# Minibinder variants against a bacterial N-acetyltransferase domain-containing protein

Target sequence: MSPDITIARESPLGADLSELHARHTAAMHADTPPGSIHMLPADALAAPGIAFFVMRRAGVPVGMGAFKRMSAQEAEIKSMHVLSELRGHGLARVMLDHLIAEARAEGITRLSLETGAQASFEAARQLYLRAGFTECPPFASYRPDPNSVFLTRSI

Starting binder: ESEPQRFIRFLKEQGLYDAFRDALKKNFPEYADDVDRAFDNVQAGKPTEYDEKVMAGIMALFNMLFGPYPPHE

This is the structural model for those sequences.
């Protein structure tokens, strides 16, 4: 029986997403120094420019991904993850392909991302590399960081 | 002080609280009442379980837009 997997644009404010958000936050705090709030542009609050997507299995949230527009043609992938109990089923690639398709539909021609350099992020790095992403210099307001790998792809 | 209360204090210290709260309601009008209740009840020290779930989404959205909170020192 095939799993009933759907991916749709949703608000991140949905209350049934709270466990998914908590698990992502816990993983982020365990491995990654946070970004600086001093780089917050005032105009980002007025036009948030984020597209947020939820993967559901039989209606239950099991993954999420987002992209944040950086310019007319470029966006950054944010918050990609699939719950660990569902890994090994190709679902992270399904989510990534969905984000790429949605970004193309909005006129985006380049996607970039930051991911961890640590061994715990090897699967994530390989996911993106197999999907045609390549290493690049830090983009936007990112700085070089031994804990970070920056990846980019034309789409 | 709870983690959501620390987040609200951070927003106020940065001068971002009113603008961010208003932007949430503008961009997610179907959640406007939920946003107001969650912010008000967290500040009053009496959030419901639902308010805590809404705050988790609010904080997650902030982190997606601007980077992890709280920033490490």
């Amino acid at each position: 029986m095939s799993p009933d997997i759907t991916i749709a644009r949703e608000s991140p404010l949905g209350a049934d997403l709270s466990e998914l958000h908590a698990r992502h936050t816990a993983a982020m705090h365990a491995d990654t120094p946070p970004g600086s709030i001093h780089m917050l542009p005032a105009d980002a609050l007025a036009a948030p420019g984020i597209a947020f997507f939820v993967m559901r299995r039989a209606g239950v949230p099991v993954g999420m991904g987002a992209f944040k527009r950086m310019s007319a043609q470029e966006a950054e992938i944010k918050s990609m993850h699939v719950l660990s109990e569902l890994r090994g089923h190709g679902l992270a690639r399904v989510m990534l392909d969905h984000l790429i398709a949605e970004a193309r539909a909005e006129g985006i021609t380049r996607l970039s991302l930051e991911t961890g350099a640590q061994a715990s992020f090897e699967a994530a790095r390989q996911l993106y590399l197999r999907a045609g992403f390549t290493e690049c210099p830090p983009f936007a307001s990112y700085r070089p960081d031994p804990n970070s790998v920056f990846l980019t792809r034309s789409i | 002080e709870s983690e959501p209360q620390r987040f609200i204090r951070f927003l106020k210290e940065q001068g971002l609280y009113d603008a961010f709260r208003d932007a949430l309601k503008k961009n997610f009008p179907e959640y406007a009442d939920d946003v107001d209740r969650a912010f008000d009840n967290v500040q009053a020290g009496k959030p419901t379980e639902y308010d805590e779930k809404v705050m988790a989404g609010i904080m997650a959205l902030f982190n997606m837009l601007f980077g992890p909170y709280p920033p490490h020192e």

Every structure and effect on binding described here is a computed prediction, presumably a fair estimate but never a measurement.

## Phe28Leu

Q: How does the starting binder fare with Phe28Leu in a loop?

A: The calculation disfavors it, and the start remains the incumbent. Phe28 spans target Ser11, Pro12 and Leu13, whereas leucine reaches only Leu13. Losing hold of the rest of that target loop may be the cost.

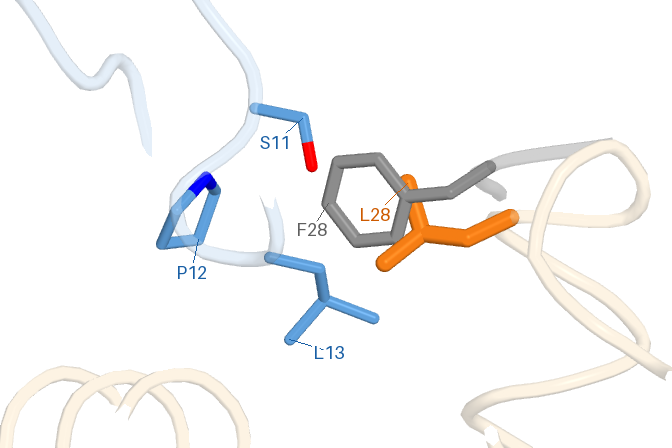
Phe28Leu, with the old side chain gray, the new one orange, and target Ser11, Pro12 and Leu13 blue. Throughout, dashed lines are the polar contacts of just the one model drawn; the discussion ignores those that don't recur across predictions.

## Leu65Val

Q: What comes of Leu65Val in the binder's fourth helix?

A: It is favored and becomes the incumbent. The binder shifts, and position 65 trades target Pro48 and Ile50 for Ala44 and Leu45, keeping its backbone hydrogen bond to target Lys68. The shorter side chain may fit better against this nonpolar target helix.

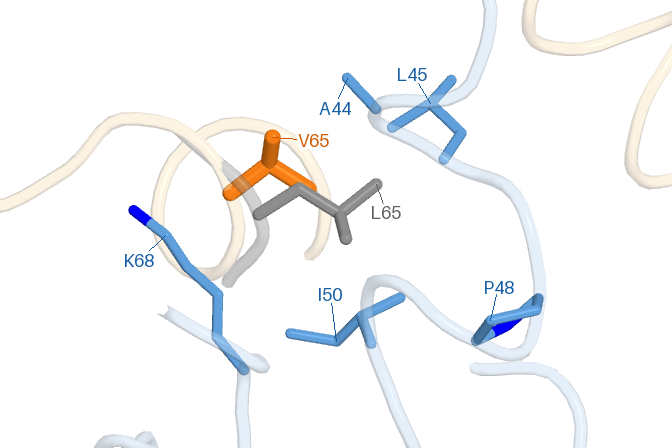
Leu65Val with target Ala44, Leu45, Pro48, Ile50 and Lys68.

## Val65His

Q: How does Val65His compare at the same position?

A: It is disfavored, so valine stays. The binder moves, and histidine meets target Ile50 instead of Ala44 and Leu45. The backbone bond to target Lys68 survives, suggesting that the trouble lies in fitting a polar ring here.

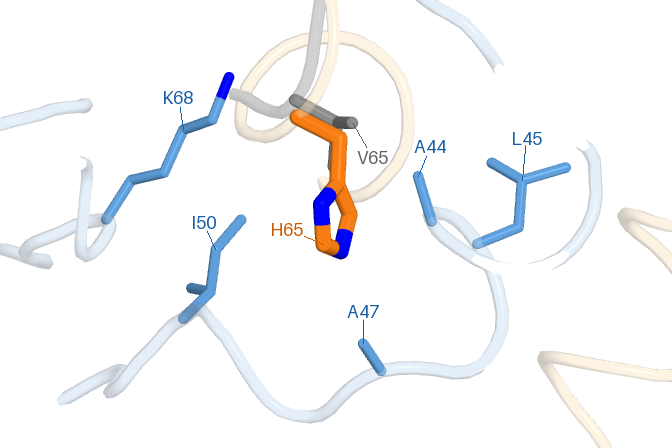
Val65His with target Ala44, Leu45, Ile50 and Lys68.

## Asn27Glu + Leu61Val

Q: What happens with Asn27Glu + Leu61Val, in the binder's second and fourth helices?

A: The calculation favors the pair, and both carry forward. Asn27 touches target Leu45 and hydrogen-bonds to the Ala46 backbone, while Glu27, in a shifted pose, only grazes Pro48 and Ile50. Val61 keeps target Pro12 but loses Leu45. These sparser contacts do not explain the gain, and neither mutation can be credited alone.

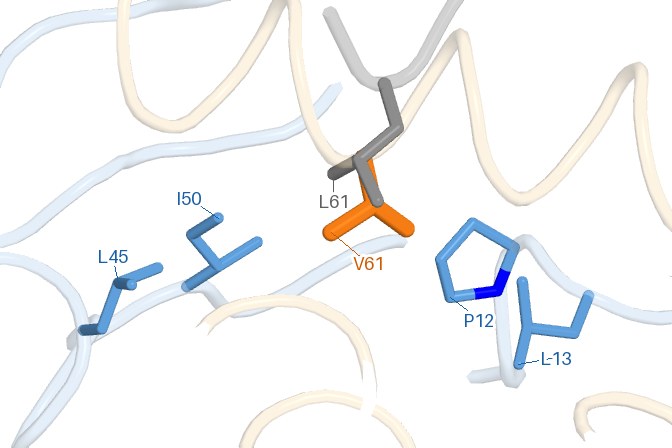
Leu61Val with target Pro12, Leu13, Leu45 and Ile50.

## Phe66Trp

Q: What does the larger ring of Phe66Trp do in the binder's fourth helix?

A: This variant is disfavored. Phe66 lies against target Leu40, Pro41 and Leu45. Tryptophan keeps Leu45 and adds Ala44, with a hydrogen bond to its backbone, but leaves Leu40 and Pro41. Binder Leu16 also loses target Leu40, and new contacts elsewhere with target Ile37 and Pro48 apparently fail to compensate.

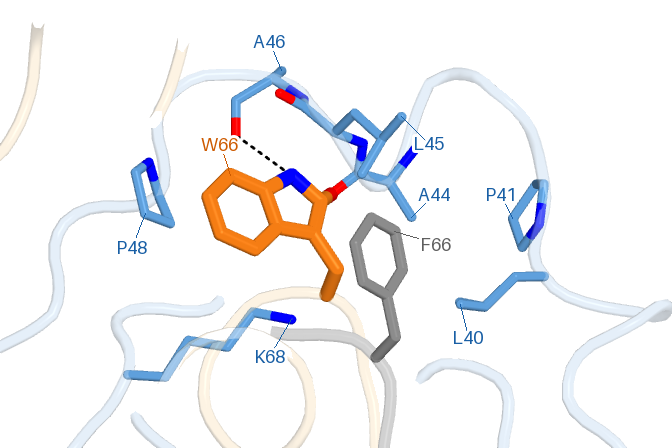
Phe66Trp with target Leu40, Pro41, Ala44 and Leu45.

## Lys53Gln

Q: Does removing a charge from the binder's fourth helix with Lys53Gln matter?

A: Yes, the calculation disfavors it, and lysine stays. Both side chains rest against target Ala15 and Ser18, and binder Glu27 even gains contact with target Pro48, so the contacts leave this result unexplained.

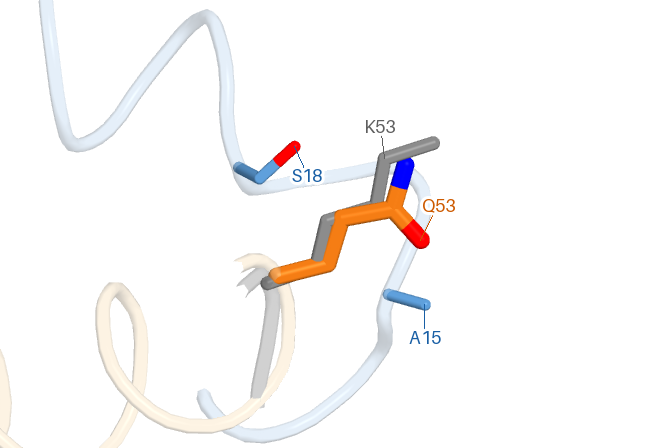
Lys53Gln with target Ala15 and Ser18.

## Ala23Tyr

Q: How does Ala23Tyr fare in the binder's second helix?

A: It is favored and joins the incumbent. Both residues touch target Leu45, and binder Pro68 now reaches target Met28. The ring might cover Leu45 more fully in this setting, though it finds no new partner that would explain the gain.

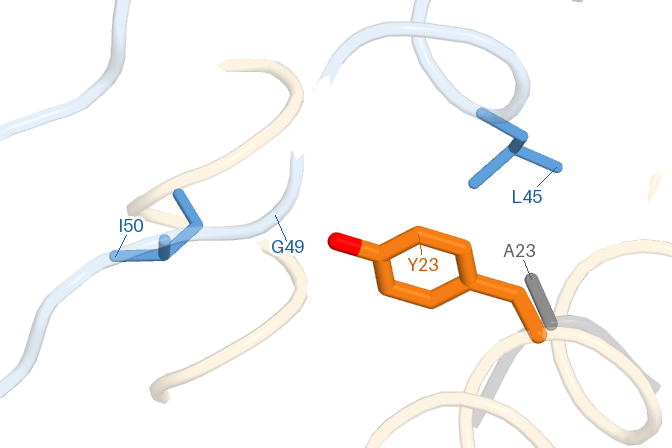
Ala23Tyr with target Leu45, Gly49 and Ile50.

## Val65Glu

Q: What follows when Val65Glu puts an acid in the binder's fourth helix?

A: The calculation strongly disfavors it. Glutamate keeps the backbone bond to target Lys68 and adds a salt bridge to it, but exchanges Ala44 for Ile50. Contacts elsewhere with target Ala42 and Met28 disappear. Placing a charge against nonpolar surface probably costs more than the salt bridge returns.

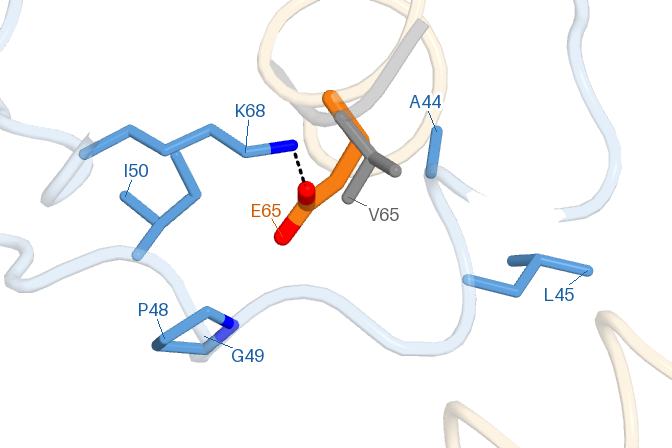
Val65Glu with target Ala44, Ile50 and Lys68.

## Val54Gly + Gly57Asn + Phe66Gln

Q: What is the effect of Val54Gly + Gly57Asn + Phe66Gln, all in that same helix?

A: The set is heavily disfavored. In the incumbent, Val54 and Gly57 only skim the target around Leu13, while Phe66 covers target Leu40, Ala44 and Leu45. The variant cannot be placed reliably, so its contacts are unknown. Losing the ring, crowding position 57 or loosening the helix with glycine could each contribute.

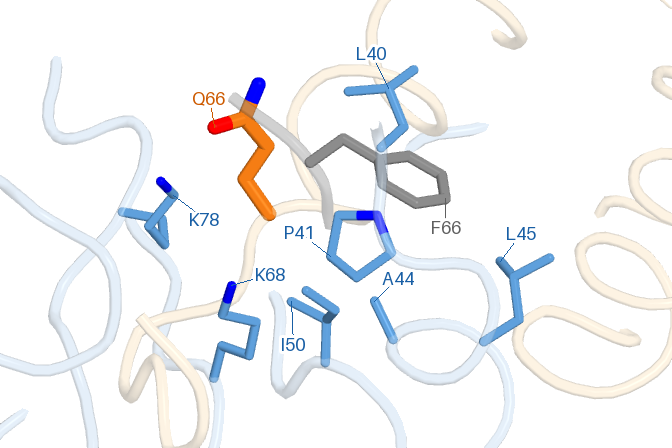
Phe66Gln, overlaid on the incumbent's pose, with target Leu40, Ala44 and Leu45.

## Phe28Ser

Q: How does the binder's loop respond to the small, polar Phe28Ser?

A: The calculation is about neutral, and Phe28 stays. Serine loses target Pro12 but keeps Leu13 and hydrogen-bonds to Ser11. Elsewhere, binder Met64 gains target Pro12, while contacts with target Leu40 thin out. Holding Ser11 may be why serine is tolerated where leucine is not.

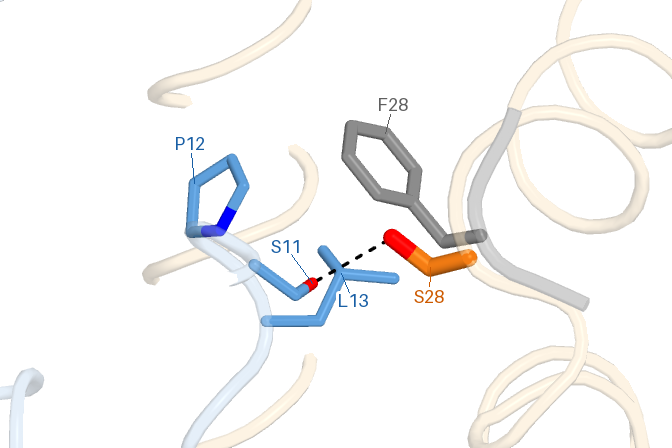
Phe28Ser with target Ser11, Pro12 and Leu13.

## Phe28Tyr + Val65Ile + His72Leu

Q: Where does Phe28Tyr + Val65Ile + His72Leu, spanning the binder's loop, fourth helix and tail, stand?

A: It is favored and becomes the incumbent. Tyr28 preserves the contacts with target Ser11, Pro12 and Leu13. Ile65 retains target Ala44 and the bond to Lys68 while adding Leu45 and Ile50. Position 72 has no lasting contact before or after. Binder Tyr23 also gains target Pro48, and binder Met64 gains Pro12. Isoleucine's broader nonpolar reach is a plausible contributor, but no variant isolates it.

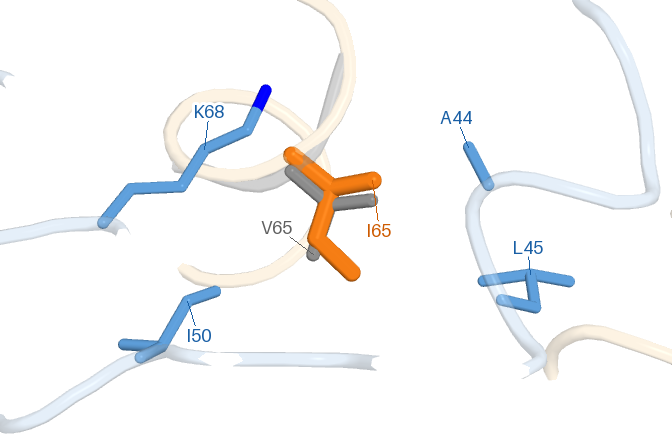
Val65Ile with target Ala44, Leu45, Ile50 and Lys68.

## Gly57Thr + Phe66Met

Q: What does Gly57Thr + Phe66Met do in the binder's fourth helix?

A: It is strongly disfavored by the calculation. Unlike glycine, Thr57 presses against target Leu13, Ser18 and His21, hydrogen-bonding to the Leu13 backbone. Met66 forms a backbone-to-backbone hydrogen bond with target Leu40, but its packing shrinks to Leu45, where Phe66 also covers Leu40, Pro41 and Ala44. Other binder residues leave target Leu40 too. Lost packing may outweigh the new bonds, though either mutation could be responsible.

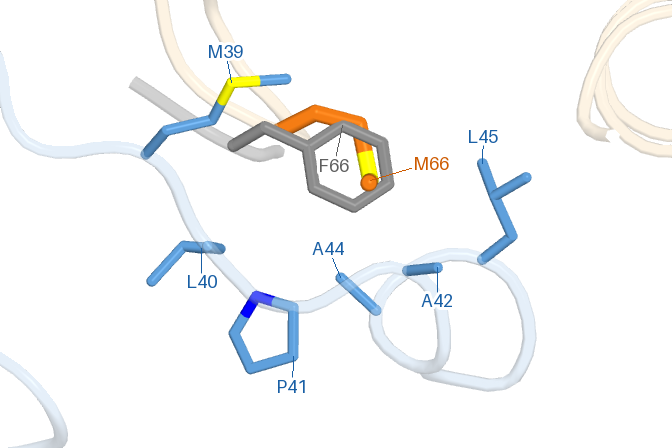
Phe66Met with target Leu40, Pro41, Ala44 and Leu45.

## Tyr31Thr + Met64Tyr

Q: What if Tyr31Thr + Met64Tyr removes a ring from the binder's loop and adds one to its fourth helix?

A: The calculation disfavors this by a wide margin. Thr31 hydrogen-bonds to target Ser11 and keeps Leu13 but loses Gly14. Tyr64 retains target Ile50, Phe52 and Ser79, swapping Pro12 for His24 and Lys78. A rigid ring may fit less well than flexible methionine, but the two mutations cannot be separated.

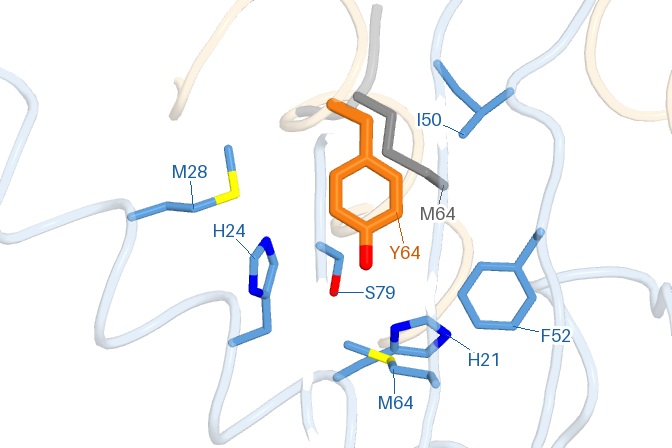
Binder Met64Tyr with target His24, Ile50, Phe52 and Ser79.

## Phe20Glu

Q: How does Phe20Glu play out in the binder's second helix?

A: It is disfavored. Phe20 leans on target Leu45, which glutamate hardly reaches, and binder Met64 loses target Pro12. A charged group is probably a poor cover for that leucine.

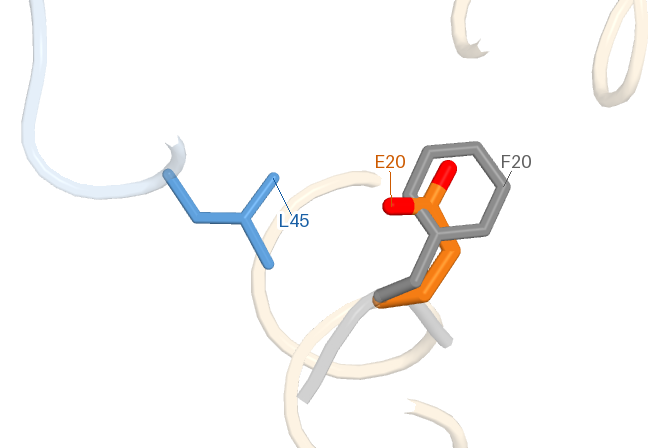
Phe20Glu with target Leu45.

## Tyr23Ala

Q: What happens when Tyr23Ala restores the binder's original residue?

A: The calculation shows no clear preference, so Tyr23 stays. Alanine keeps target Leu45 and gives up Pro48. Tyrosine's earlier advantage seems to depend on the surrounding sequence, perhaps because binder Ile65 now also covers target Leu45.

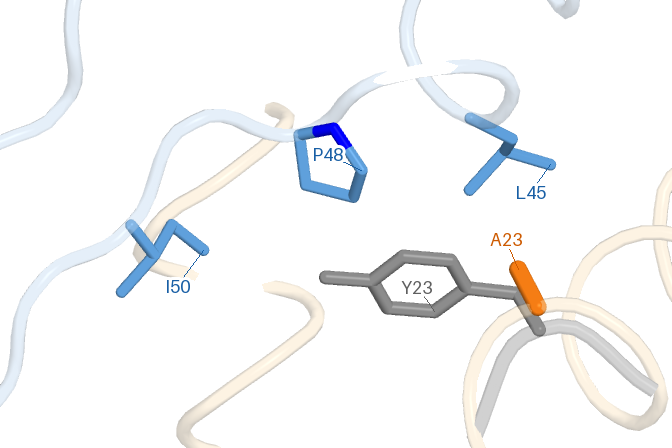
Tyr23Ala with target Leu45, Pro48 and Ile50.

## Leu16Gln + Tyr23Glu + Phe62Leu

Q: How does Leu16Gln + Tyr23Glu + Phe62Leu, across the binder's second and fourth helices, compare?

A: The combination is disfavored. The binder repositions, with Gln16 keeping target Leu40, adding Pro41 and replacing its packing against Ala42 with a hydrogen bond to that residue's backbone. Glu23 trades target Pro48 for Ala46, and Leu62 leaves target Ile37 and Leu40 for Pro41. Binder Ile65 loses its bond to target Lys68. The rearrangement may be the cost, with no single mutation to blame.

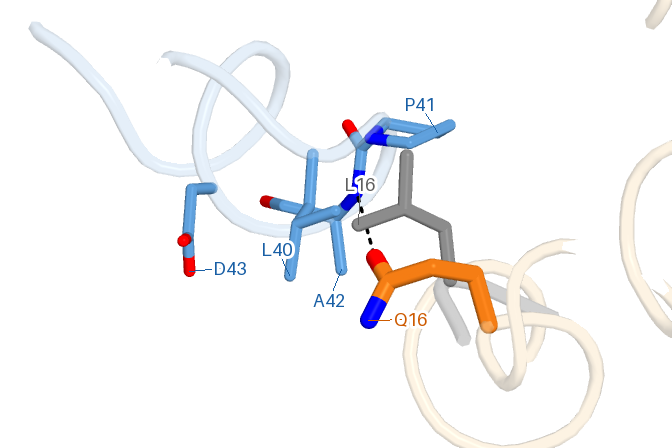
Leu16Gln with target Leu40, Pro41 and Ala42.

## Gln14Ser + Tyr50His

Q: What results from Gln14Ser + Tyr50His, in the binder's first and fourth helices?

A: The calculation disfavors the pair, and the incumbent stands. Gln14 sits against target Leu40 and Tyr50 against target Ala15, while their replacements merely brush those partners. Binder Phe62 also loses Leu40. Shorter reach at either position could account for the result.

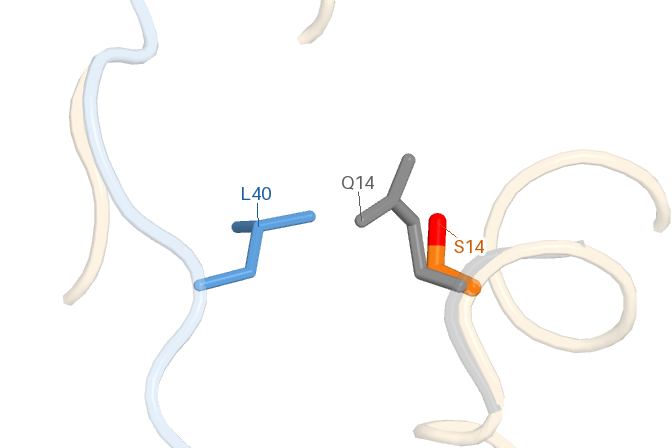
Gln14Ser with target Leu40.

## The final design and what the target wants

The best design overall carries Ala23Tyr + Asn27Glu + Phe28Tyr + Leu61Val + Leu65Ile + His72Leu. The calculation strongly favors it over the start and models its interface with confidence.

Final binder: ESEPQRFIRFLKEQGLYDAFRDYLKKEYPEYADDVDRAFDNVQAGKPTEYDEKVMAGIMAVFNMIFGPYPPLE

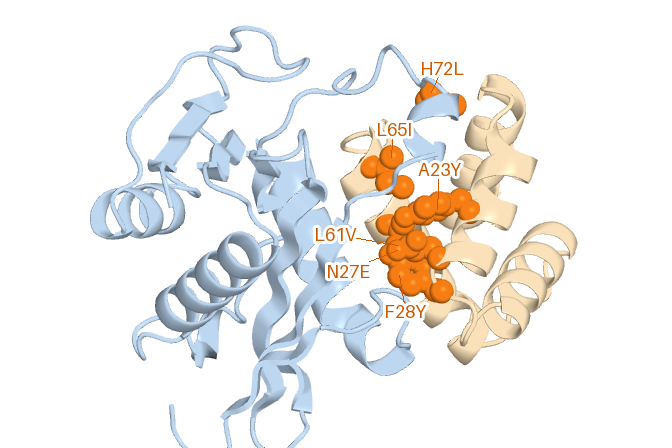
The final complex, with the target pale blue, the binder pale orange and side chains that differ from the start as orange spheres.

The predictions favor broad nonpolar coverage of target Leu40, Ala44, Leu45 and Ile50. On the binder, that means phenylalanine at 20 and 66 and a branched aliphatic residue, valine or isoleucine, at 65, whose backbone bonds to target Lys68. Combined mutations suggest, less directly, keeping binder Gln14, Leu16 and Phe62 around target Leu40, Met64 against target Ile50 and Phe52, Tyr50 beside target Ala15, and glycine at 57.

Along the target's Ser11 to Gly14 loop, the favored design places tyrosines at binder positions 28 and 31, although serine is tolerated at 28 and leucine is disfavored. Lysine is preferred to glutamine at binder position 53, and a ring at 23 helps only in some settings.

The predictions argue against acids at binder positions 20 and 65, histidine at 65 and tryptophan at 66. They also warn against trading nonpolar packing for a new hydrogen bond or salt bridge, since several of the most disfavored variants gain one.